A binder for the S1 motif domain of translation initiation factor 2 subunit alpha from Aeropyrum pernix faced a mixed chemical problem. The site combined exposed aromatic rings, scattered acidic groups and a loop rich in lysine and arginine, so covering its oily patches meant working among charges. All structures and outcomes here were computed rather than measured.

Target: GEIVVGTVQEVHDYGAYLILDEYGGVRAFLPWSEIASRAVRNIHAVLKPRQKVVVKVIRVYKKRGQVDVSLK

Starting nanobody, numbered sequentially: QVQLVESGGGLVQAGGSLRLSCAASGRTSSILGMGWFRQAQGKEREFVATIDWDDGNTYYTNSVKGRFTISRDDATNTVYLQMNSLKPEDTAIYYCAAGRHLYPSLVSNREIYHYWGQGTQVTVSS

A model of the two together, with the target as the first chain:
């Protein structure tokens, strides 16, 4: 549930990949289903590469040092 | 770069068993999920099974549940597919796949799997 700042790296129809600024560049994944609006038809209209976003950590992959995040 | 090498395919009689292996090498620290897809002649590649590399949760397509078991060996970065009670309709090229993330609602979506093996043929004769 931790709130952190991430920088968008790649945007795909299924979700976006981010780097979390506050943890030395931890890799993160933002699934399409975790973007706040259920009416969002085009993730590419909402998220752009290099954009900074505030996200909530929803899963930590301790062995790989990666996380899943949410905009909700 | 991640390289995936499958082995264990072959010809088997219906009702028989085979065990597939897929060894991952290279920059494997980015892999969060590994699994198997298959492609029968004239058909699209379809999801078979995947395992979450962190918590070990497993996911299967309905037609293989109870017959196939996916497992992993963390020490060797290898996944296995134990295929029991094989049917002629299981005949296909089986591809190992690995992804930089795993999210449960996306496990069957080919787009989350960024690395693919060369495939291994499984033929089940009646």
């Amino acid at each position: 549930g931790e709130i952190v700042v991430g920088t968008v790296q790649e945007v795909h129809d299924y979700g976006a990949y981010l780097i979390l600024d506050e943890y030395g560049g931890v890799r993160a994944f933002l699934p399409w289903s975790e973007i706040a609006s259920r009416a969002v038809r085009n993730i590419h209209a909402v998220l752009k590469p290099r954009q900074k976003v505030v996200v909530k950590v929803i899963r930590v992959y301790k062995k790989r040092g990666q996380v899943d995040v949410s905009l909700k | 770069q991640v390289q995936l090498v499958e082995s264990g395919g072959g010809l088997v009689q219906a009702g028989g068993s085979l065990r597939l292996s897929c060894a991952a090498s290279g920059r494997t620290s980015s892999i969060l999920g590994m699994g198997w897809f298959r492609q029968a002649q004239g058909k699209e590649r379809e999801f078979v099974a995947t395992i979450d590399w962190d918590d070990g949760n497993t996911y299967y397509t309905n037609s293989v549940k109870g017959r196939f078991t996916i497992s992993r060996d963390d020490a060797t970065n290898t996944v296995y597919l134990q295929m029991n009670s094989l049917k002629p309709e299981d005949t296909a090229i089986y591809y190992c796949a690995a992804g930089r993330h795993l999210y449960p609602s996306l496990v069957s979506n080919r787009e989350i799997y960024h690395y693919w093996g060369q495939g291994t043929q499984v033929t089940v004769s009646s």

The binder's CDR1 and CDR2 loops began against the target's basic stretch from R59 to Q66, while CDR3 spread over target Y14, Y17 and F29. Each trial edited the best design so far, called the template.

## Trial 1: Y103N, I112T

Here Y103N and I112T were examined in CDR3, and predicted binding diminished. Binder Y103 had rested on target F29, P31 and D68 and hydrogen-bonded to E34, while I112 had touched target Y14. The variant had no reliable pose. Both replacements were smaller and more polar, so lost packing was a plausible cause.

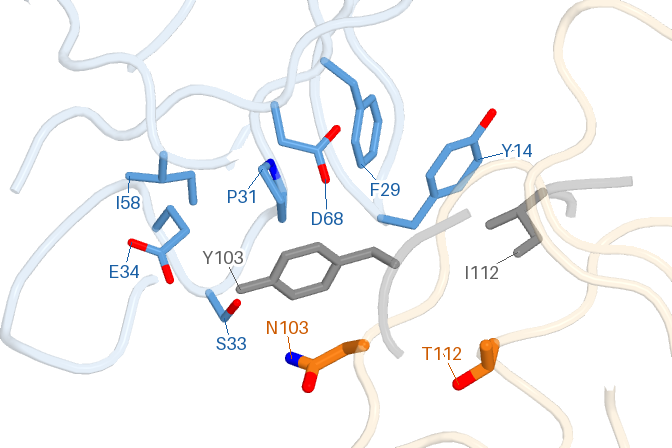
Y103N and I112T near target Y14, F29, P31 and E34, with old side chains gray, new ones orange and target residues blue. These views use one predicted model apiece and draw its polar contacts as dashes; the text goes by what most predictions agree on, which may be fewer bonds.

## Trial 2: L32M, D52G, I112V

Combining L32M, D52G and I112V brought a predicted affinity gain. In CDR1, methionine kept leucine's contacts with target Y61, R64 and Q66, and in CDR3, valine stayed on Y14. Glycine gave up a CDR2 salt bridge to target R59. Binder D54 gained a hydrogen bond to the target's R64 backbone, while binder L102 lost one to Y61. No single edit could be credited, and all three entered the template.

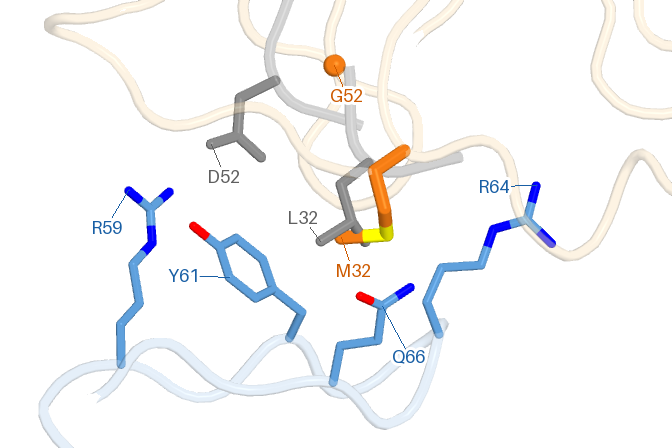
L32M and D52G beside target R59, Y61, R64 and Q66.

## Trial 3: W53L

Introducing W53L into CDR2 raised predicted affinity. Leucine lay against target R64 as tryptophan had, and binder D54 now packed there too. The smaller side chain may have let its neighbor settle closer. The edit was kept.

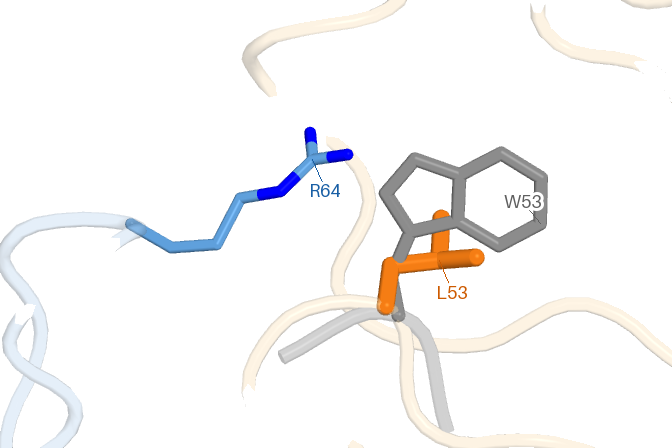
W53L beside target R64.

## Trial 4: M32L, H101P, E111K

Together, M32L, H101P and E111K were expected to make binding far weaker. No dependable pose emerged. Besides reverting position 32 and reversing a charge near target D13, they removed binder H101, which had touched target Y17, F29 and Y61 and hydrogen-bonded to D68. Proline could not donate that bond and may have distorted CDR3, though its effect was not isolated.

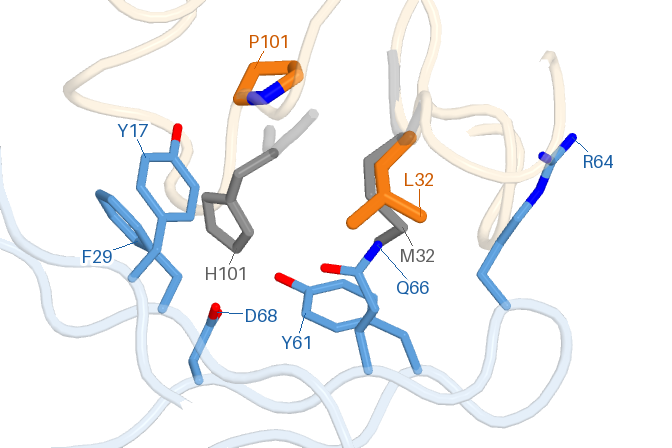
M32L and H101P laid onto the earlier pose, near target Y17, F29, Y61 and D68.

## Trial 5: E111K

The variant with E111K alone was predicted to bind about as tightly as the template. Lysine turned a like-charge encounter with target D13 into a salt bridge and still touched Y14. Water may have screened these charges, making the swap worth little. The template kept glutamate.

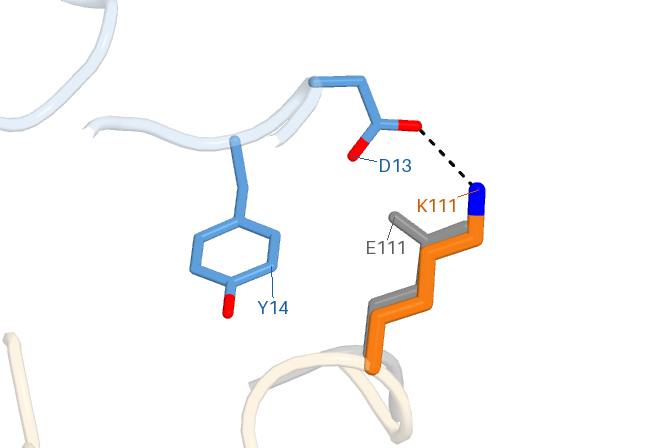
E111K beside target D13 and Y14.

## Trial 6: L106K

Against the template, L106K in CDR3 was computed to be far worse. Leucine had nestled against target Y14 and F29, and the lysine variant could not be placed with confidence. A charge was probably costly on this aromatic patch.

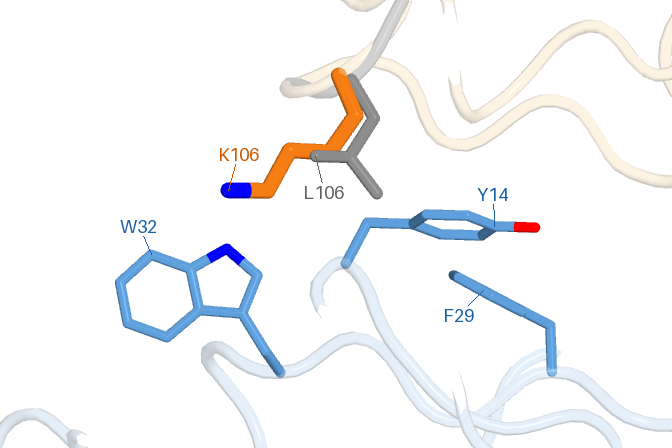
L106K laid onto the earlier pose, near target Y14, F29 and W32.

## Trial 7: R100Y

This trial examined R100Y in CDR3, which reduced predicted binding. Arginine's salt bridge to target E10 disappeared. Tyrosine leaned on target Y17 instead, while binder H101 lost its packing there. The new aromatic contact apparently did not repay those losses.

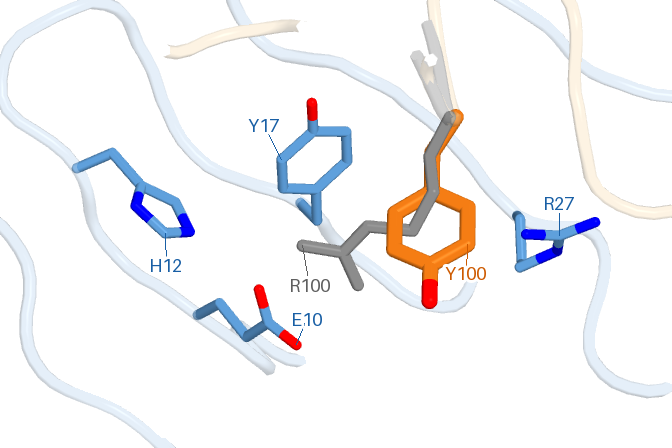
R100Y among target E10, H12, Y17 and R27.

## Trial 8: N109L

N109L in CDR3 came with a large predicted loss of affinity. Asparagine had only grazed target Y14, yet the variant had no trustworthy pose. The contacts did not explain this, though asparagine may have supported the loop's shape.

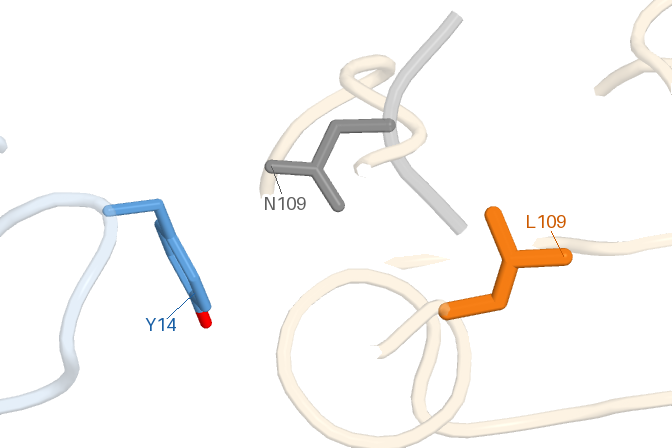
N109L laid onto the earlier pose, near target Y14.

## Trial 9: S29P, S30P, L53F

Introducing S29P, S30P and L53F sharply lowered predicted affinity, and the pose became uncertain. Both CDR1 serines had made backbone hydrogen bonds to target R27, and consecutive prolines may have bent that backbone away. Phenylalanine also restored bulk beside target R64, so the cause stayed ambiguous.

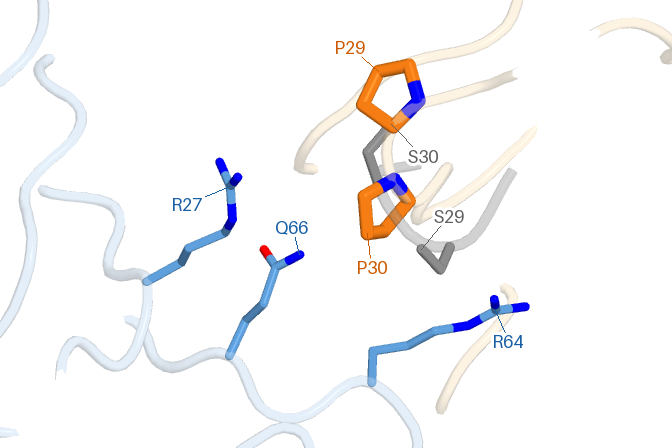
S29P and S30P near target R27, R64 and Q66.

## Trial 10: M32L, L106T, V112I

With M32L, L106T and V112I, binding was expected to be much weaker. No convincing pose was found. Two edits restored starting residues, at the contacts with target Y61, R64 and Q66 and with Y14. Threonine at 106 offered less hydrophobic surface to target Y14 and F29, but any of the three could have contributed.

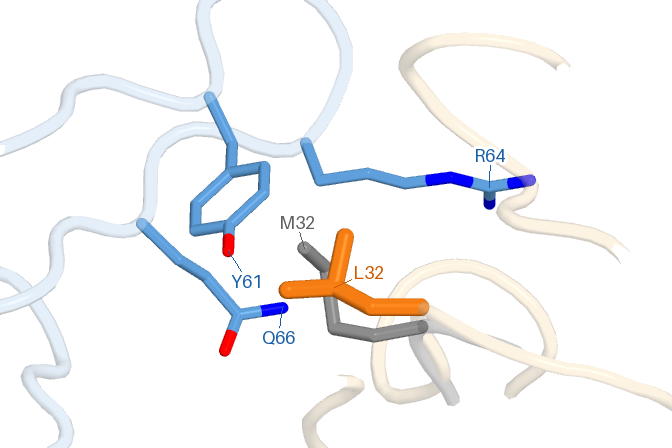
M32L beside target Y61, R64 and Q66.

## Trial 11: D54E, R100K, Y103H

The variant carrying D54E, R100K and Y103H was modelled as binding less tightly than the template. Glutamate kept aspartate's contacts and added a hydrogen bond to the target's K62 backbone. Lysine preserved the salt bridge to target E10 and touched Y17. Histidine, however, merely brushed target P31, surrendering tyrosine's hold on F29 and D68, and binder L106 also left F29. That thinner packing seemed the likeliest cause.

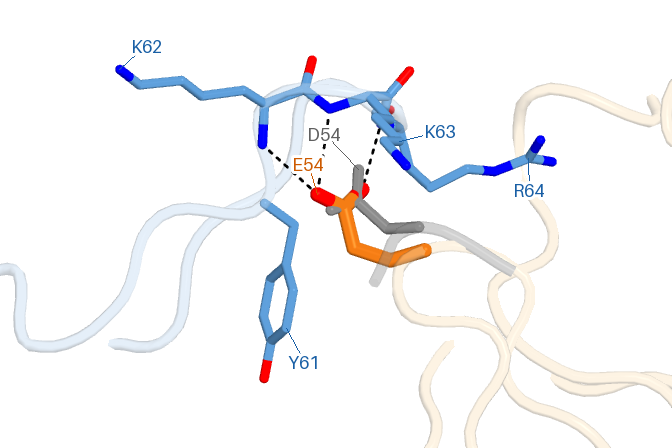
D54E beside target Y61, K62, K63 and R64.

## Trial 12: H101N

Compared with the template, H101N was computed to be better. Asparagine gave up histidine's contacts with target Y61 and D68, stayed on F29 and hydrogen-bonded to Y17. Binder R100 now packed against Y17, and binder Y103 regained its bond to target E34. A compact polar residue may have let its neighbors fit better. The edit joined the template.

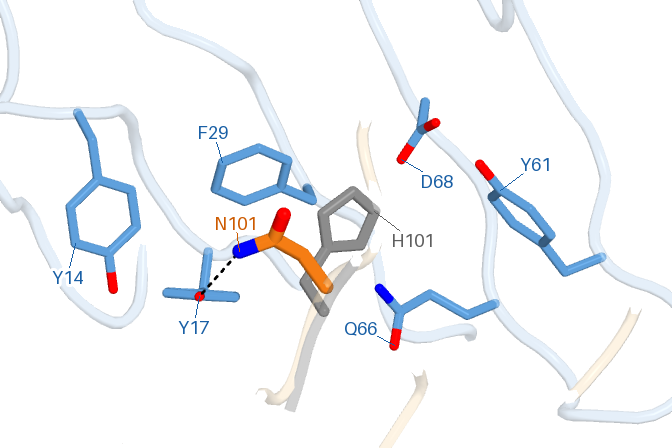
H101N among target Y17, F29, Y61 and D68.

## Trial 13: E111V

Here the edit was E111V, and predicted binding fell steeply. Valine removed the like charge near target D13, but no reliable pose remained. Since lysine had been tolerated, this position probably needed a long, polar side chain against target Y14, with either charge acceptable.

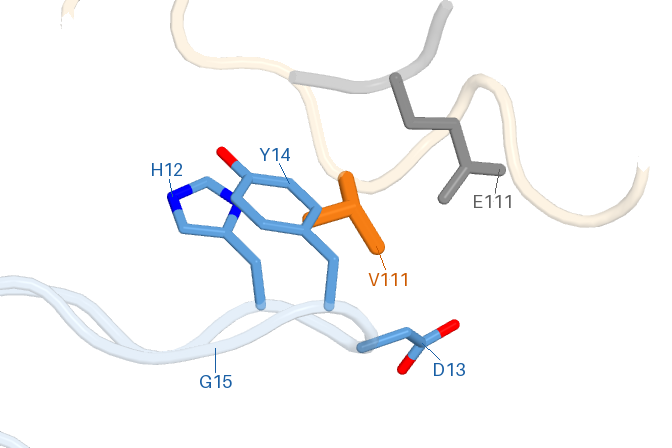
E111V laid onto the earlier pose, near target H12, D13 and Y14.

## Trial 14: D54Y

For D54Y in CDR2, the prediction was a large affinity loss. Aspartate had fitted against target Y61, K63 and R64, hydrogen-bonding to the backbone of the latter two. The variant lacked a credible pose, perhaps because a bulky, neutral ring could not stand in for a carboxylate in this basic loop.

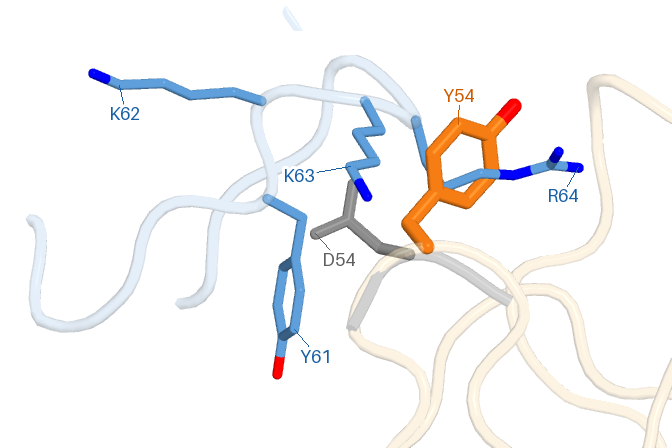
D54Y laid onto the earlier pose, near target Y61, K62, K63 and R64.

## Trial 15: N57S, H114D

Introducing N57S and H114D raised predicted affinity. Position 57 in CDR2 made no lasting target contact before or after. In CDR3, histidine had hydrogen-bonded to target Y14 and packed on Y17, whereas aspartate only skimmed Y14. Binder E111 no longer sat close to target D13, but the contacts did not clearly explain the gain. Both edits were carried forward.

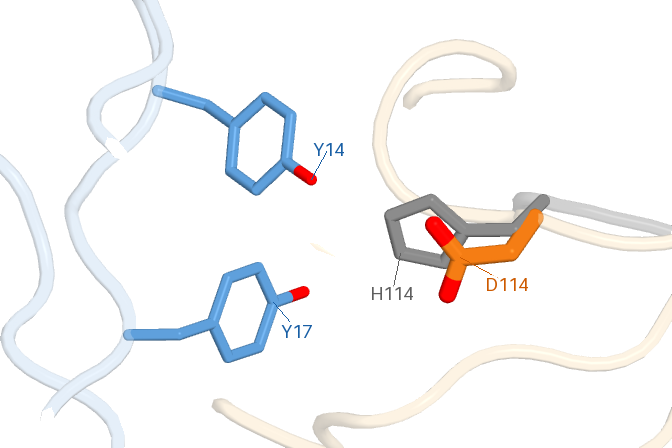
H114D near target Y14 and Y17.

## Trial 16: V112I

V112I was expected to make binding far weaker. Valine had packed against target Y14, while isoleucine only grazed Y17. Hydrogen bonds from binder S29 to target R27 and binder Y103 to target E34 also vanished. The starting design had accommodated isoleucine, so the extra carbon probably mattered in the context of the other edits.

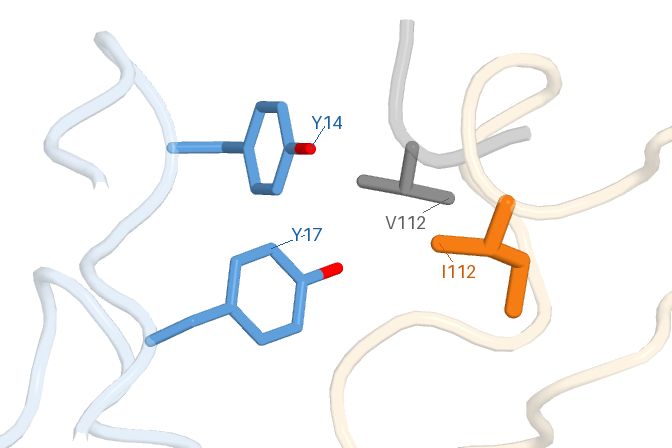
V112I near target Y14 and Y17.

## What the target wanted

The best design came from trial 15 and carried L32M, D52G, W53L, N57S, H101N, I112V and H114D. It was predicted to bind far better than the start, with a moderately confident interface.

Final sequence: QVQLVESGGGLVQAGGSLRLSCAASGRTSSIMGMGWFRQAQGKEREFVATIGLDDGSTYYTNSVKGRFTISRDDATNTVYLQMNSLKPEDTAIYYCAAGRNLYPSLVSNREVYDYWGQGTQVTVSS

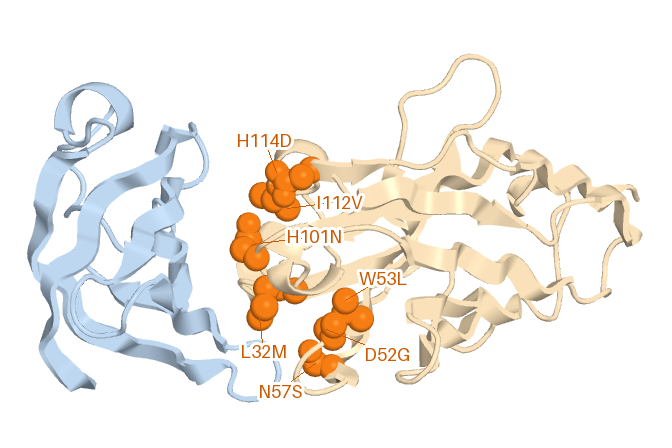
The final complex, with the target pale blue, the binder pale orange and changed side chains as orange spheres.

At the target's basic loop, the predictions favored an acidic residue at binder position 54, flanked by leucine at 53 and methionine at 32, with CDR1 backbone bonds to target R27 and R64. In CDR3, they favored a positive charge at 100 for target E10, a small polar residue at 101 for Y17, and tyrosine at 103 and leucine at 106 over F29. Beside target Y14, they preferred a long polar side chain at 111 and valine at 112.

They argued against charge at 106, aromatic rings at 54 or 100, and leucine at 109. Prolines at 29, 30 and 101 and smaller residues at 103 also fared poorly, though only in combination with other edits.